# Fitting a nanobody to the helices and tail of ENX17_00270

A proline in the target's glycine-rich C-terminal tail is the landmark of this site, which also takes in a helical stretch near the N-terminus. The target is the nucleoid-associated protein ENX17_00270 from unclassified Elusimicrobiota, or possibly one domain of it, and the binder is a 124-residue nanobody. Nothing here is measured in a lab: the structures are predicted, and each effect is called from a computed assessment of the interface.

Target sequence: MDIFKLMKEATAMKSKLTQMEKELKNKIVETDLNGVKIKMNGKMELIELKLSPQLLTENINKIETTIFTAIQQTIKKSQEIMAEETKKITGGINIPGLM

Starting nanobody: QVQLVESGGGLVQAGDSLRLACAASGITEGIIAWGWFRQAPGKEREYIARIYWDGGSTYYADSVKGRYTISRDNAKNTAYLQMNSLKPEDTANYYCAAVRLYYAGGFFPLPPYWGQGTQVTVSS

Co-folded model of the target and the binder:
């Protein structure tokens, strides 16, 4: 069936999008907030979490709030990189399921 | 659900031009490629043109190359086929198709969507 020729040609564009996804895994964002260091890649995968001795002198509520805030900030940075790369590659189209 | 509706067909004379449109409605996100096909009476369906969503790469069958131009307008979710220097041999039912992707830990194709067709008749 001739539709399979169109589907086959679309496979090359799938490969282009898949390569973009691989490159996002190599892009690192980080936050260093009041003794919490977070690293994530462009796919929001957590790479590193480190706490300073200085933070450990705070009460438990402060420690938890600081970690939570640092994680939220790092997620935003990762989402911004994802949005930038998606815009470059897709020309602005929205692909269902992609952040 | 994606629905494709072709328009712009009709009866013309040899040498004339026509512009076909294929409008997508419903959930149109993730359309990565548009294709045009035609089927003449008694013949198998022919794949004649394709454009990717980014407008960069096009394909044309030898039978229409140089006479047909495919384009798209992503804001309107519409593909177009400009047909110039029409010949009686171009008489056919013209169909558009769209290929969508979705993302779920990778990019996956959905089954392609088809229009119902629009008839083009070129008299000598």
């Amino acid at each position: 069936m001739d539709i399979f020729k169109l589907m086959k040609e679309a496979t090359a564009m799938k490969s282009k999008l898949t390569q973009m996804e691989k490159e996002l895994k190599n892009k690192i964002v980080e936050t260093d907030l009041n003794g919490v260091k977070i690293k994530m890649n462009g796919k929001m995968e957590l790479i590193e979490l480190k706490l300073s001795p200085q933070l450990l002198t705070e009460n438990i509520n402060k420690i938890e709030t600081t970690i939570f805030t640092a994680i939220q900030q790092t997620i935003k940075k990762s989402q911004e990189i994802m949005a930038e790369e998606t815009k470059k590659i897709t020309g602005g189209i929205n692909i269902p399921g992609l952040m | 659900q994606v629905q494709l509706v072709e328009s712009g067909g009709g009866l013309v004379q040899a040498g004339d031009s026509l512009r076909l449109a294929c409008a997508a409605s419903g959930i149109t996100e993730g359309i990565i490629a548009w294709g045009w096909f035609r089927q003449a009476p008694g013949k198998e369906r022919e794949y004649i043109a394709r454009i990717y969503w980014d407008g960069g790469s096009t394909y044309y069958a030898d039978s229409v190359k140089g006479r047909y131009t495919i384009s798209r307008d992503n804001a309107k979710n519409t593909a177009y086929l400009q047909m110039n220097s029409l010949k009686p041999e171009d008489t056919a039912n013209y169909y558009c198709a769209a290929v969508r992707l979705y993302y779920a830990g990778g990019f996956f194709p959905l089954p392609p969507y088809w229009g119902q067709g629009t008839q083009v008749t070129v008299s000598s």

Numbering is sequential along each chain, with no antibody scheme. In the starting model, the binder's framework residues F37, Y47 and W114 cover the target's N-terminal end. CDR2 meets the target's E9 and M13, while CDR1 and CDR3 approach the tail around its P96. Every substitution is made in the binder, on the running best.

## G35V, Y102M, Y103W and L110E

With G35V, Y102M, Y103W and L110E, the complex is predicted to be less stable. The binder's Y103 originally hydrogen-bonds to the target's E21 and K43, lies against its G97 and L98, and pairs backbones with its P96. The other three positions only graze the target. Tryptophan is bulkier and lacks the hydroxyl, which may matter, but the mutant has no reliable pose to inspect.

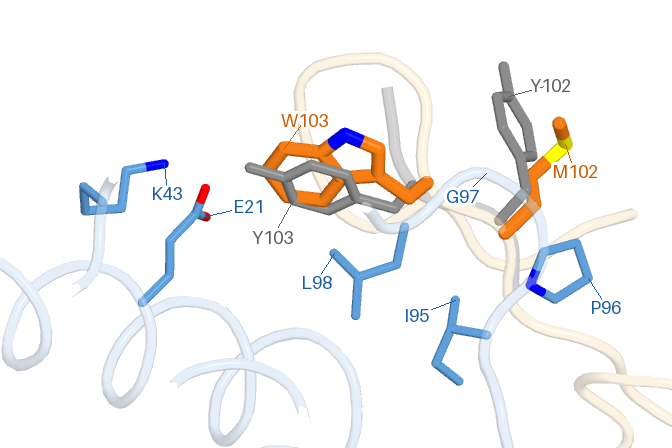
Y103W and Y102M near the target's E21, K43 and P96, with old side chains gray, new ones orange and target residues blue. In every panel, a dashed line is a polar contact in that particular model; some don't hold up in repeat predictions, and the text doesn't count them.

## Y59N

The Y59N mutant performs like the running best in the prediction. This CDR2 tyrosine just brushes the target's E9, and asparagine makes no lasting contact, so the ring appears dispensable. We keep the starting design.

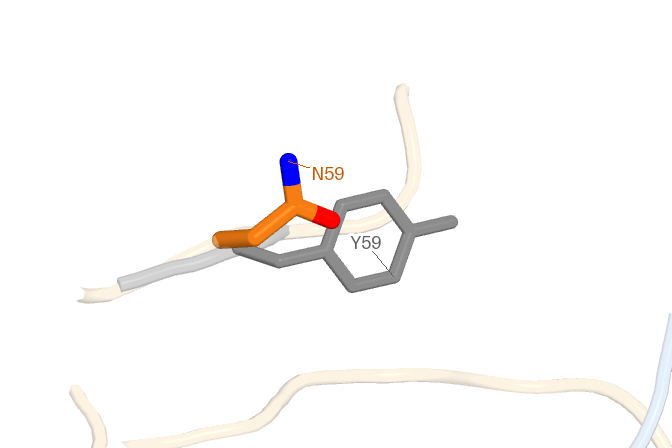
Y59N, with the old binder laid onto the new pose and no target residue close enough to draw.

## E29Y, V99I, Y102H and P112E

For E29Y, V99I, Y102H and P112E, predicted affinity declines. In the starting design, E29 rests on the target's N94 and P96, V99 on its L6, M7 and A10, and P112 on its I3 and M7; Y102 is marginal. A charge at 112 seems a poor match for that greasy patch, though an uncertain pose and four simultaneous changes prevent assigning blame.

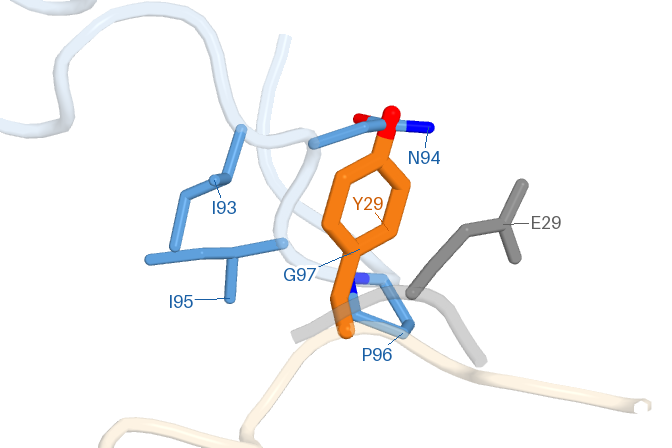
E29Y laid onto the earlier design's pose, near the target's N94, I95 and P96.

## F107G and L110V

The binder bearing F107G and L110V is expected to hold the target less well than the running best. In CDR3, F107 covers the target's L17, T18 and I95, whereas L110 only skims its M7. The model cannot place this mutant with confidence. Plausibly, glycine exposes a hydrophobic patch that nothing else in this version of the loop covers.

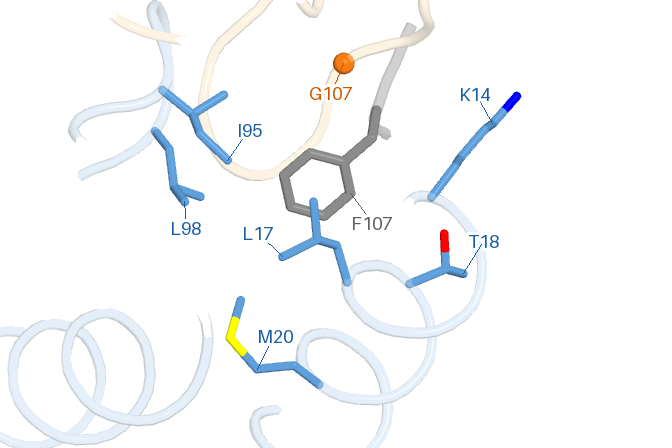
F107G laid onto the earlier design's pose, near the target's L17, T18 and I95.

## E29D, Y52I, Y103L and G106Y

Relative to the running best, E29D, Y52I, Y103L and G106Y make a poorer predicted binder. The binder's Y52 hydrogen-bonds to the backbone of the target's E9, and its Y103 to the target's E21 and K43; aliphatic side chains can do neither. Position 29 also shortens beside the tail, and 106 gains a ring near the target's E21. No dependable pose emerges to separate these effects.

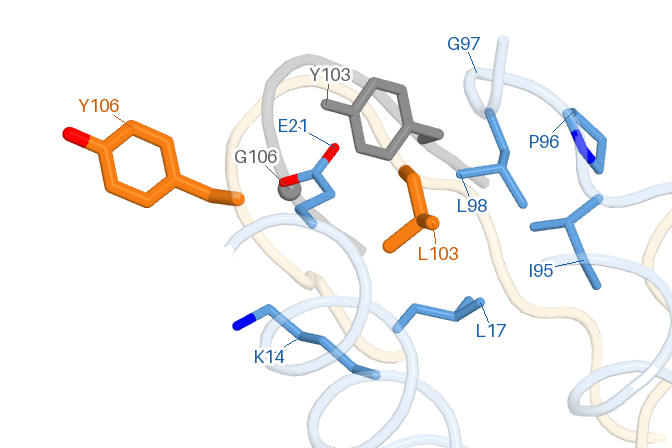
Y103L and G106Y near the target's L17, E21 and P96.

## Y102V and Y103Q

Following Y102V and Y103Q, the modelled complex is less stable, and its arrangement is unresolved. Y102 has only a glancing contact with the target's I95 and P96. Glutamine at 103 can still hydrogen-bond, but it may not replace the ring's packing against the tail.

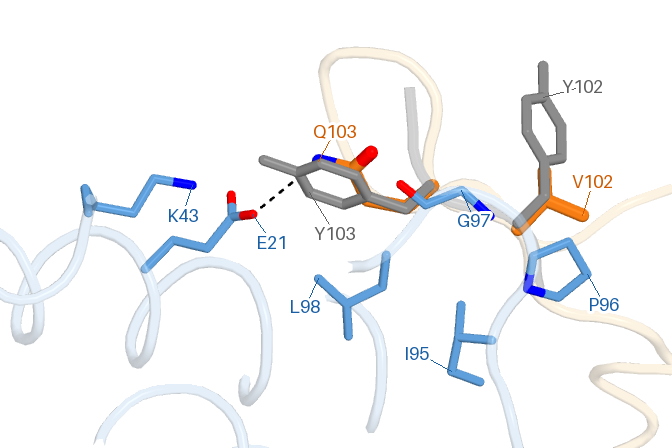
Y103Q and Y102V near the target's E21, K43 and P96.

## A97L and Y103G

Combining A97L and Y103G gives a mutant predicted to underperform the running best. Leucine adds bulk where alanine sits at the fringe of the target's I3 and L6, and glycine removes the side chain spanning the target's E21 and tail. Either could hurt, and there is no trustworthy pose to decide between them.

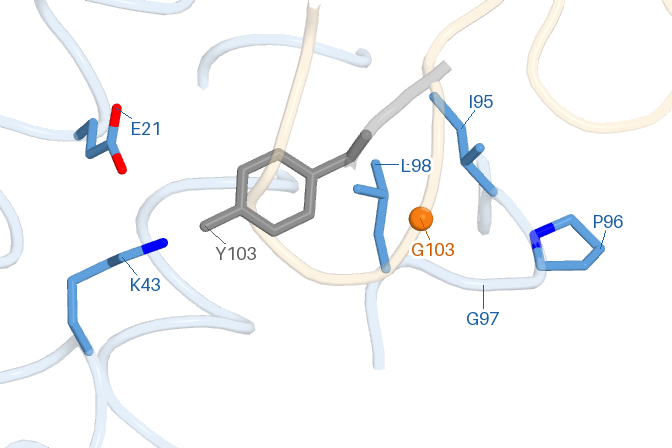
Y103G near the target's E21, G97 and L98.

## I31V and L101N

With I31V and L101N, computed affinity falls. Both original contacts are light: I31 with the target's I93, and L101 with its K14, L17, I95 and P96. Asparagine may be unwelcome in such nonpolar surroundings, although the mutant's placement is too uncertain to show it.

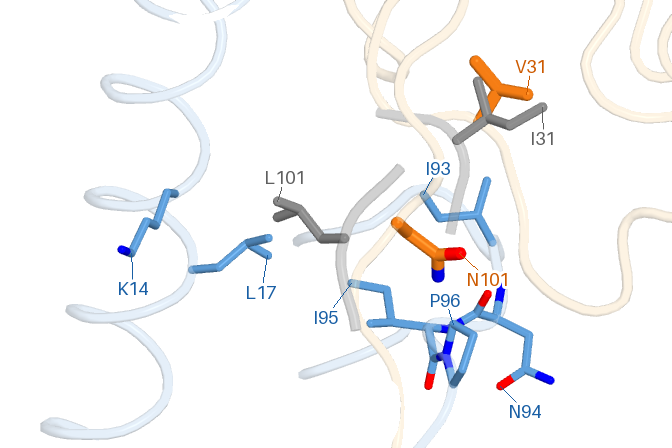
L101N and I31V laid onto the earlier design's pose, near the target's L17, I93 and I95.

## R100F

The R100F binder is predicted to stick about as well as the running best. Neither side chain at this CDR3 position holds onto the target, which probably explains why so drastic a change matters so little. It is not retained.

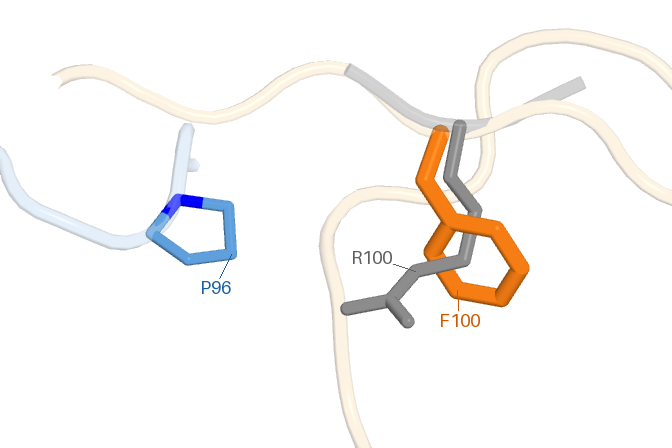
R100F near the target's P96.

## Y59S and Y103N

Together, Y59S and Y103N make a weaker predicted binder, with no settled pose. Position 59 has already tolerated losing its ring, so suspicion falls on 103, where asparagine may be too short to span the target's E21 and tail.

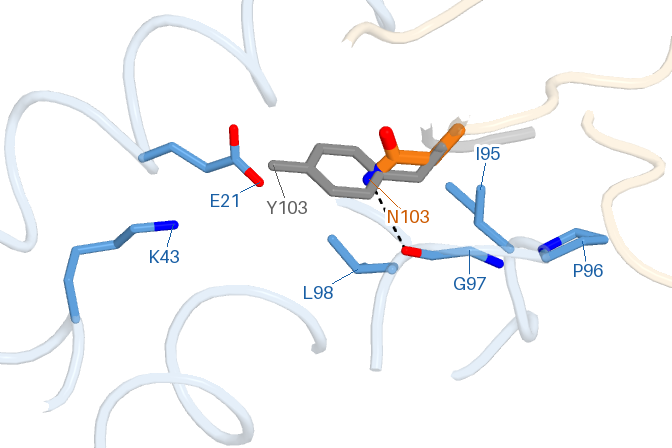
Y103N near the target's E21, K43 and G97.

## Y103R

After Y103R alone, the complex is predicted to be less stable, so the starting design remains the running best. Arginine could pair with the target's E21, but it would also bring positive charge toward the target's K43, which the tyrosine hydrogen-bonds. Without a credible pose, we can say only that this background prefers tyrosine.

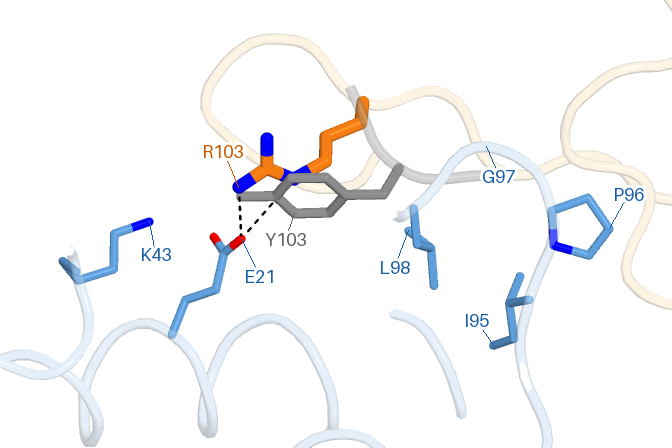
Y103R near the target's E21, K43 and P96.

## L101I

The L101I mutant outperforms the running best in the prediction and takes its place. Where leucine hovers near the target's helix and tail, isoleucine packs against its K14 and I95. The binder's P109 also gains the target's A10, although its R45 loses a salt bridge to the target's D2. Since the two side chains are isomers, the benefit probably comes from shape, with branching closer to the backbone.

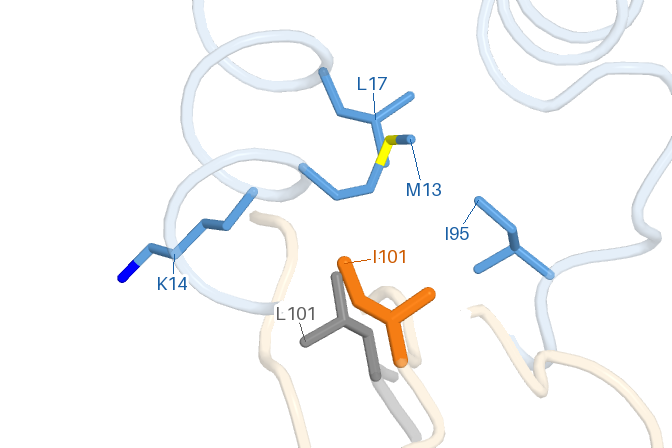
L101I near the target's M13, K14, L17 and I95.

## E29I and Y103Q

For E29I and Y103Q, predicted affinity drops steeply. In the running best, both original residues engage the target's P96, and Y103 also contacts its E21, M82, G97 and L98. Altering both may loosen the tail from two sides, though the model offers no firm pose to confirm this.

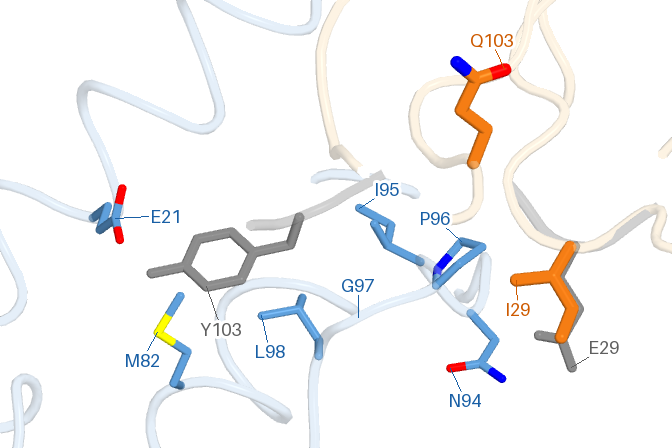
Y103Q and E29I laid onto the earlier design's pose, near the target's E21, M82 and P96.

## A104S

The binder bearing A104S is expected to stick less well than the running best. Neither alanine nor serine makes steady contact here. Elsewhere, the binder's F107 loses the target's M20, while its Y47, Y52 and W53 gain contacts on the helix. These shifts do not explain the decline.

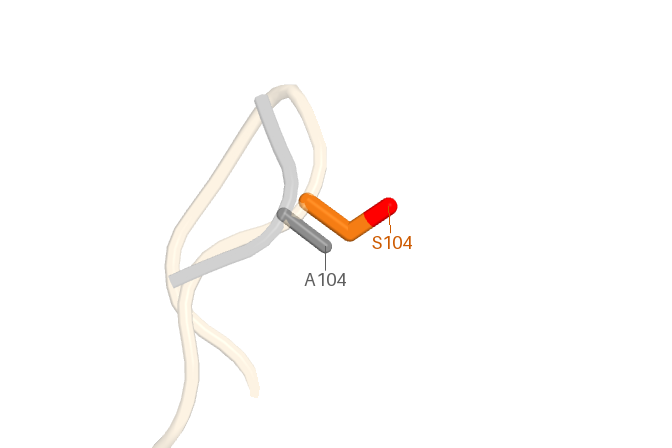
A104S, with no target residue close enough to draw.

## Y52R, A104S, L110V and P111K

Relative to the running best, Y52R, A104S, L110V and P111K make a better predicted binder, and all four are carried forward. Valine at 110 settles on the target's A10, where leucine only skimmed its M7. Arginine at 52 gives up the tyrosine's hydrogen bond to the target's E9 but stays against that acid, a sensible place for a positive charge. S104 and K111 make no persistent contact.

No single substitution can take the credit. A104S was unfavorable alone and L110V belonged to an unfavorable pair, so the surrounding sequence seems to matter.

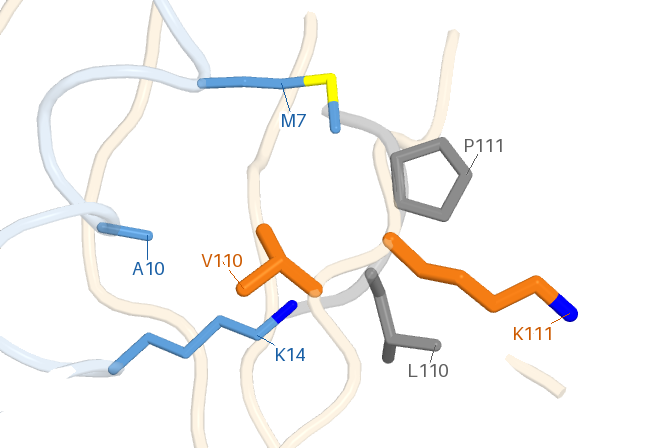
L110V and P111K near the target's M7, A10 and K14.

## F108L

Following F108L, the modelled complex is far less stable. In the running best, it is F108 that lies between helix and tail, against the target's L17, T18, E21, I95 and L98. Leucine reaches only the target's K14 and L17 and loses the tail altogether. Hydrophobicity alone appears insufficient; the broad ring probably serves to bridge the two surfaces.

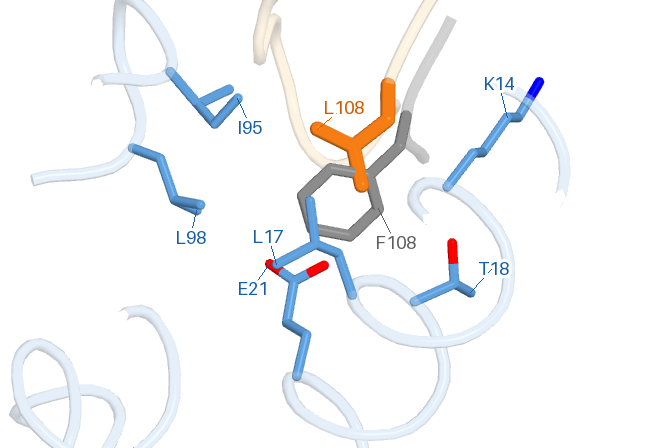
F108L near the target's L17, T18, I95 and L98.

## I32Q and G35L

With I32Q and G35L in CDR1, the mutant is predicted to perform far below the running best. Glutamine keeps isoleucine's contact with the target's M13 but loses its A10. Leucine at 35 gains the target's L6, yet the binder's F37 loses the target's D2 and I3, and its Y47 loses that same L6. The added bulk may prop the helix away from the framework, though the glutamine could also be responsible.

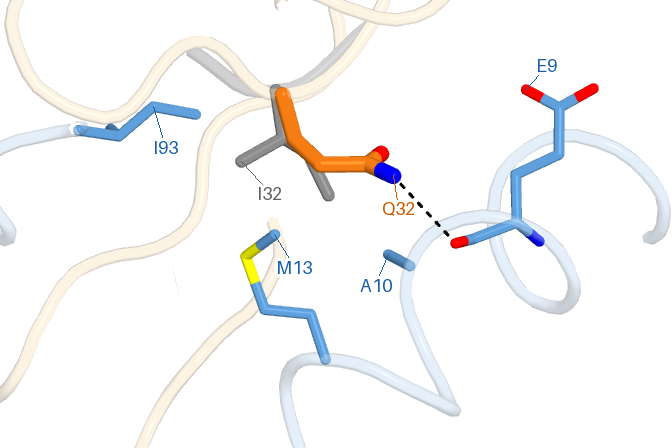
I32Q near the target's A10, M13 and I93.

## Y102S and Y103R

For Y102S and Y103R, computed affinity is essentially unchanged, and the running best stands. Serine still rests on the target's P96. Arginine preserves the tyrosine's packing and backbone hydrogen bond, and forms a salt bridge with the target's E21, perhaps offset by the like charge of the target's K43. Y103R was unfavorable in the starting design, so either the intervening substitutions or Y102S seem to accommodate it.

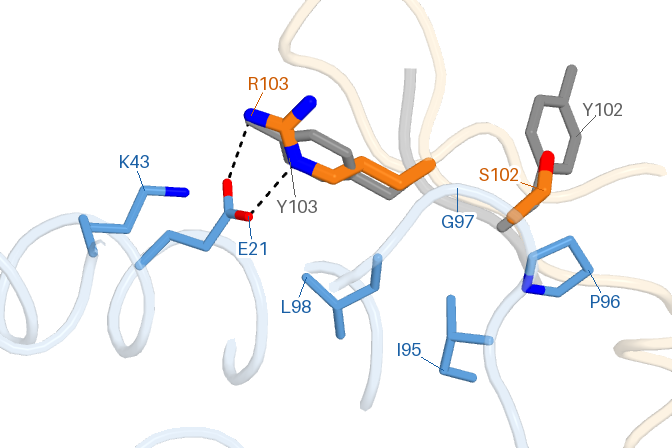
Y103R and Y102S near the target's E21, K43 and P96.

## F107G and P109E

The binder bearing F107G and P109E is predicted to grip the target better and becomes the running best. F107 no longer has a steady contact in this background, with F108 covering its former patch, which may explain why glycine is now tolerated. Glutamate at 109 just reaches the target's K14, a complementary charge, where proline had no lasting contact. The binder's W53 also gains the target's G92. These modest changes do not establish which substitution helps.

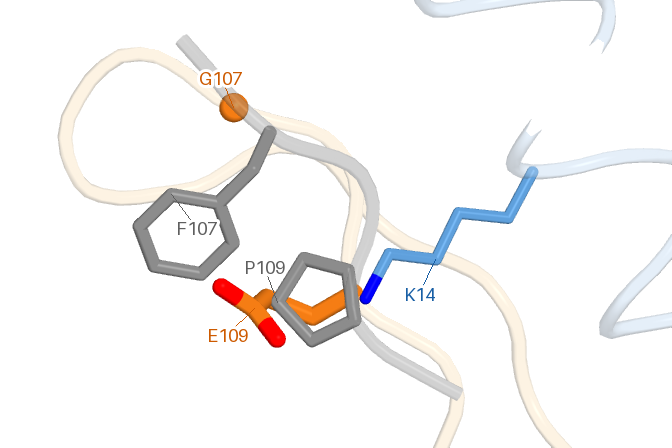
P109E and F107G near the target's K14.

## The overall best design

The best design carries Y52R, L101I, A104S, F107G, P109E, L110V and P111K. It is predicted to bind far better than the start, although its modelled interface is only moderately confident.

Final nanobody: QVQLVESGGGLVQAGDSLRLACAASGITEGIIAWGWFRQAPGKEREYIARIRWDGGSTYYADSVKGRYTISRDNAKNTAYLQMNSLKPEDTANYYCAAVRIYYSGGGFEVKPYWGQGTQVTVSS

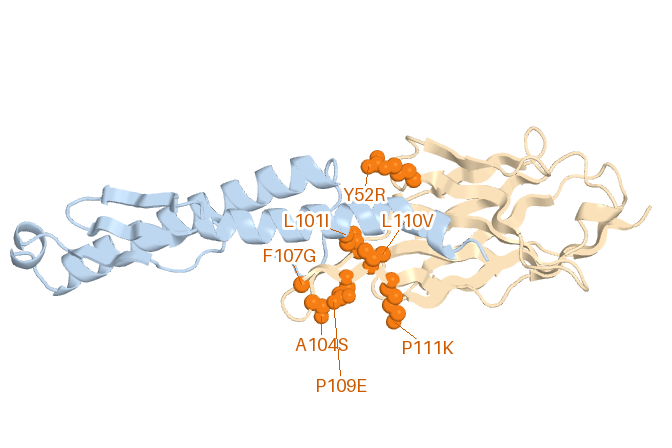
The whole final complex, with the target pale blue, the binder pale orange and side chains that differ from the start as orange spheres.

## What this target wants

The predictions favor a binder that holds helix and tail together. The clearest preferences are an aromatic ring at binder position 108, spanning the target's L17, I95 and L98, and isoleucine over leucine at 101. Position 103 suits a long side chain that lies along the tail and bonds to the target's E21: tyrosine, or arginine in a suitable background.

Along the helix, the favored design presents hydrophobic I32, F37, Y47, V99, V110, P112 and W114 to the target's I3, L6, M7 and A10. Its R50 and R52 form salt bridges with the target's E9, while its E29 and W53 hold the tail. Binder positions 59 and 100 appear tolerant.

The predictions argue against shrinking 108 and, less directly, against short side chains at 103, added bulk at 35, and polar or charged replacements at 32, 101 and 112. They favor trimming a CDR3 ring such as F107 only once another side chain covers its patch.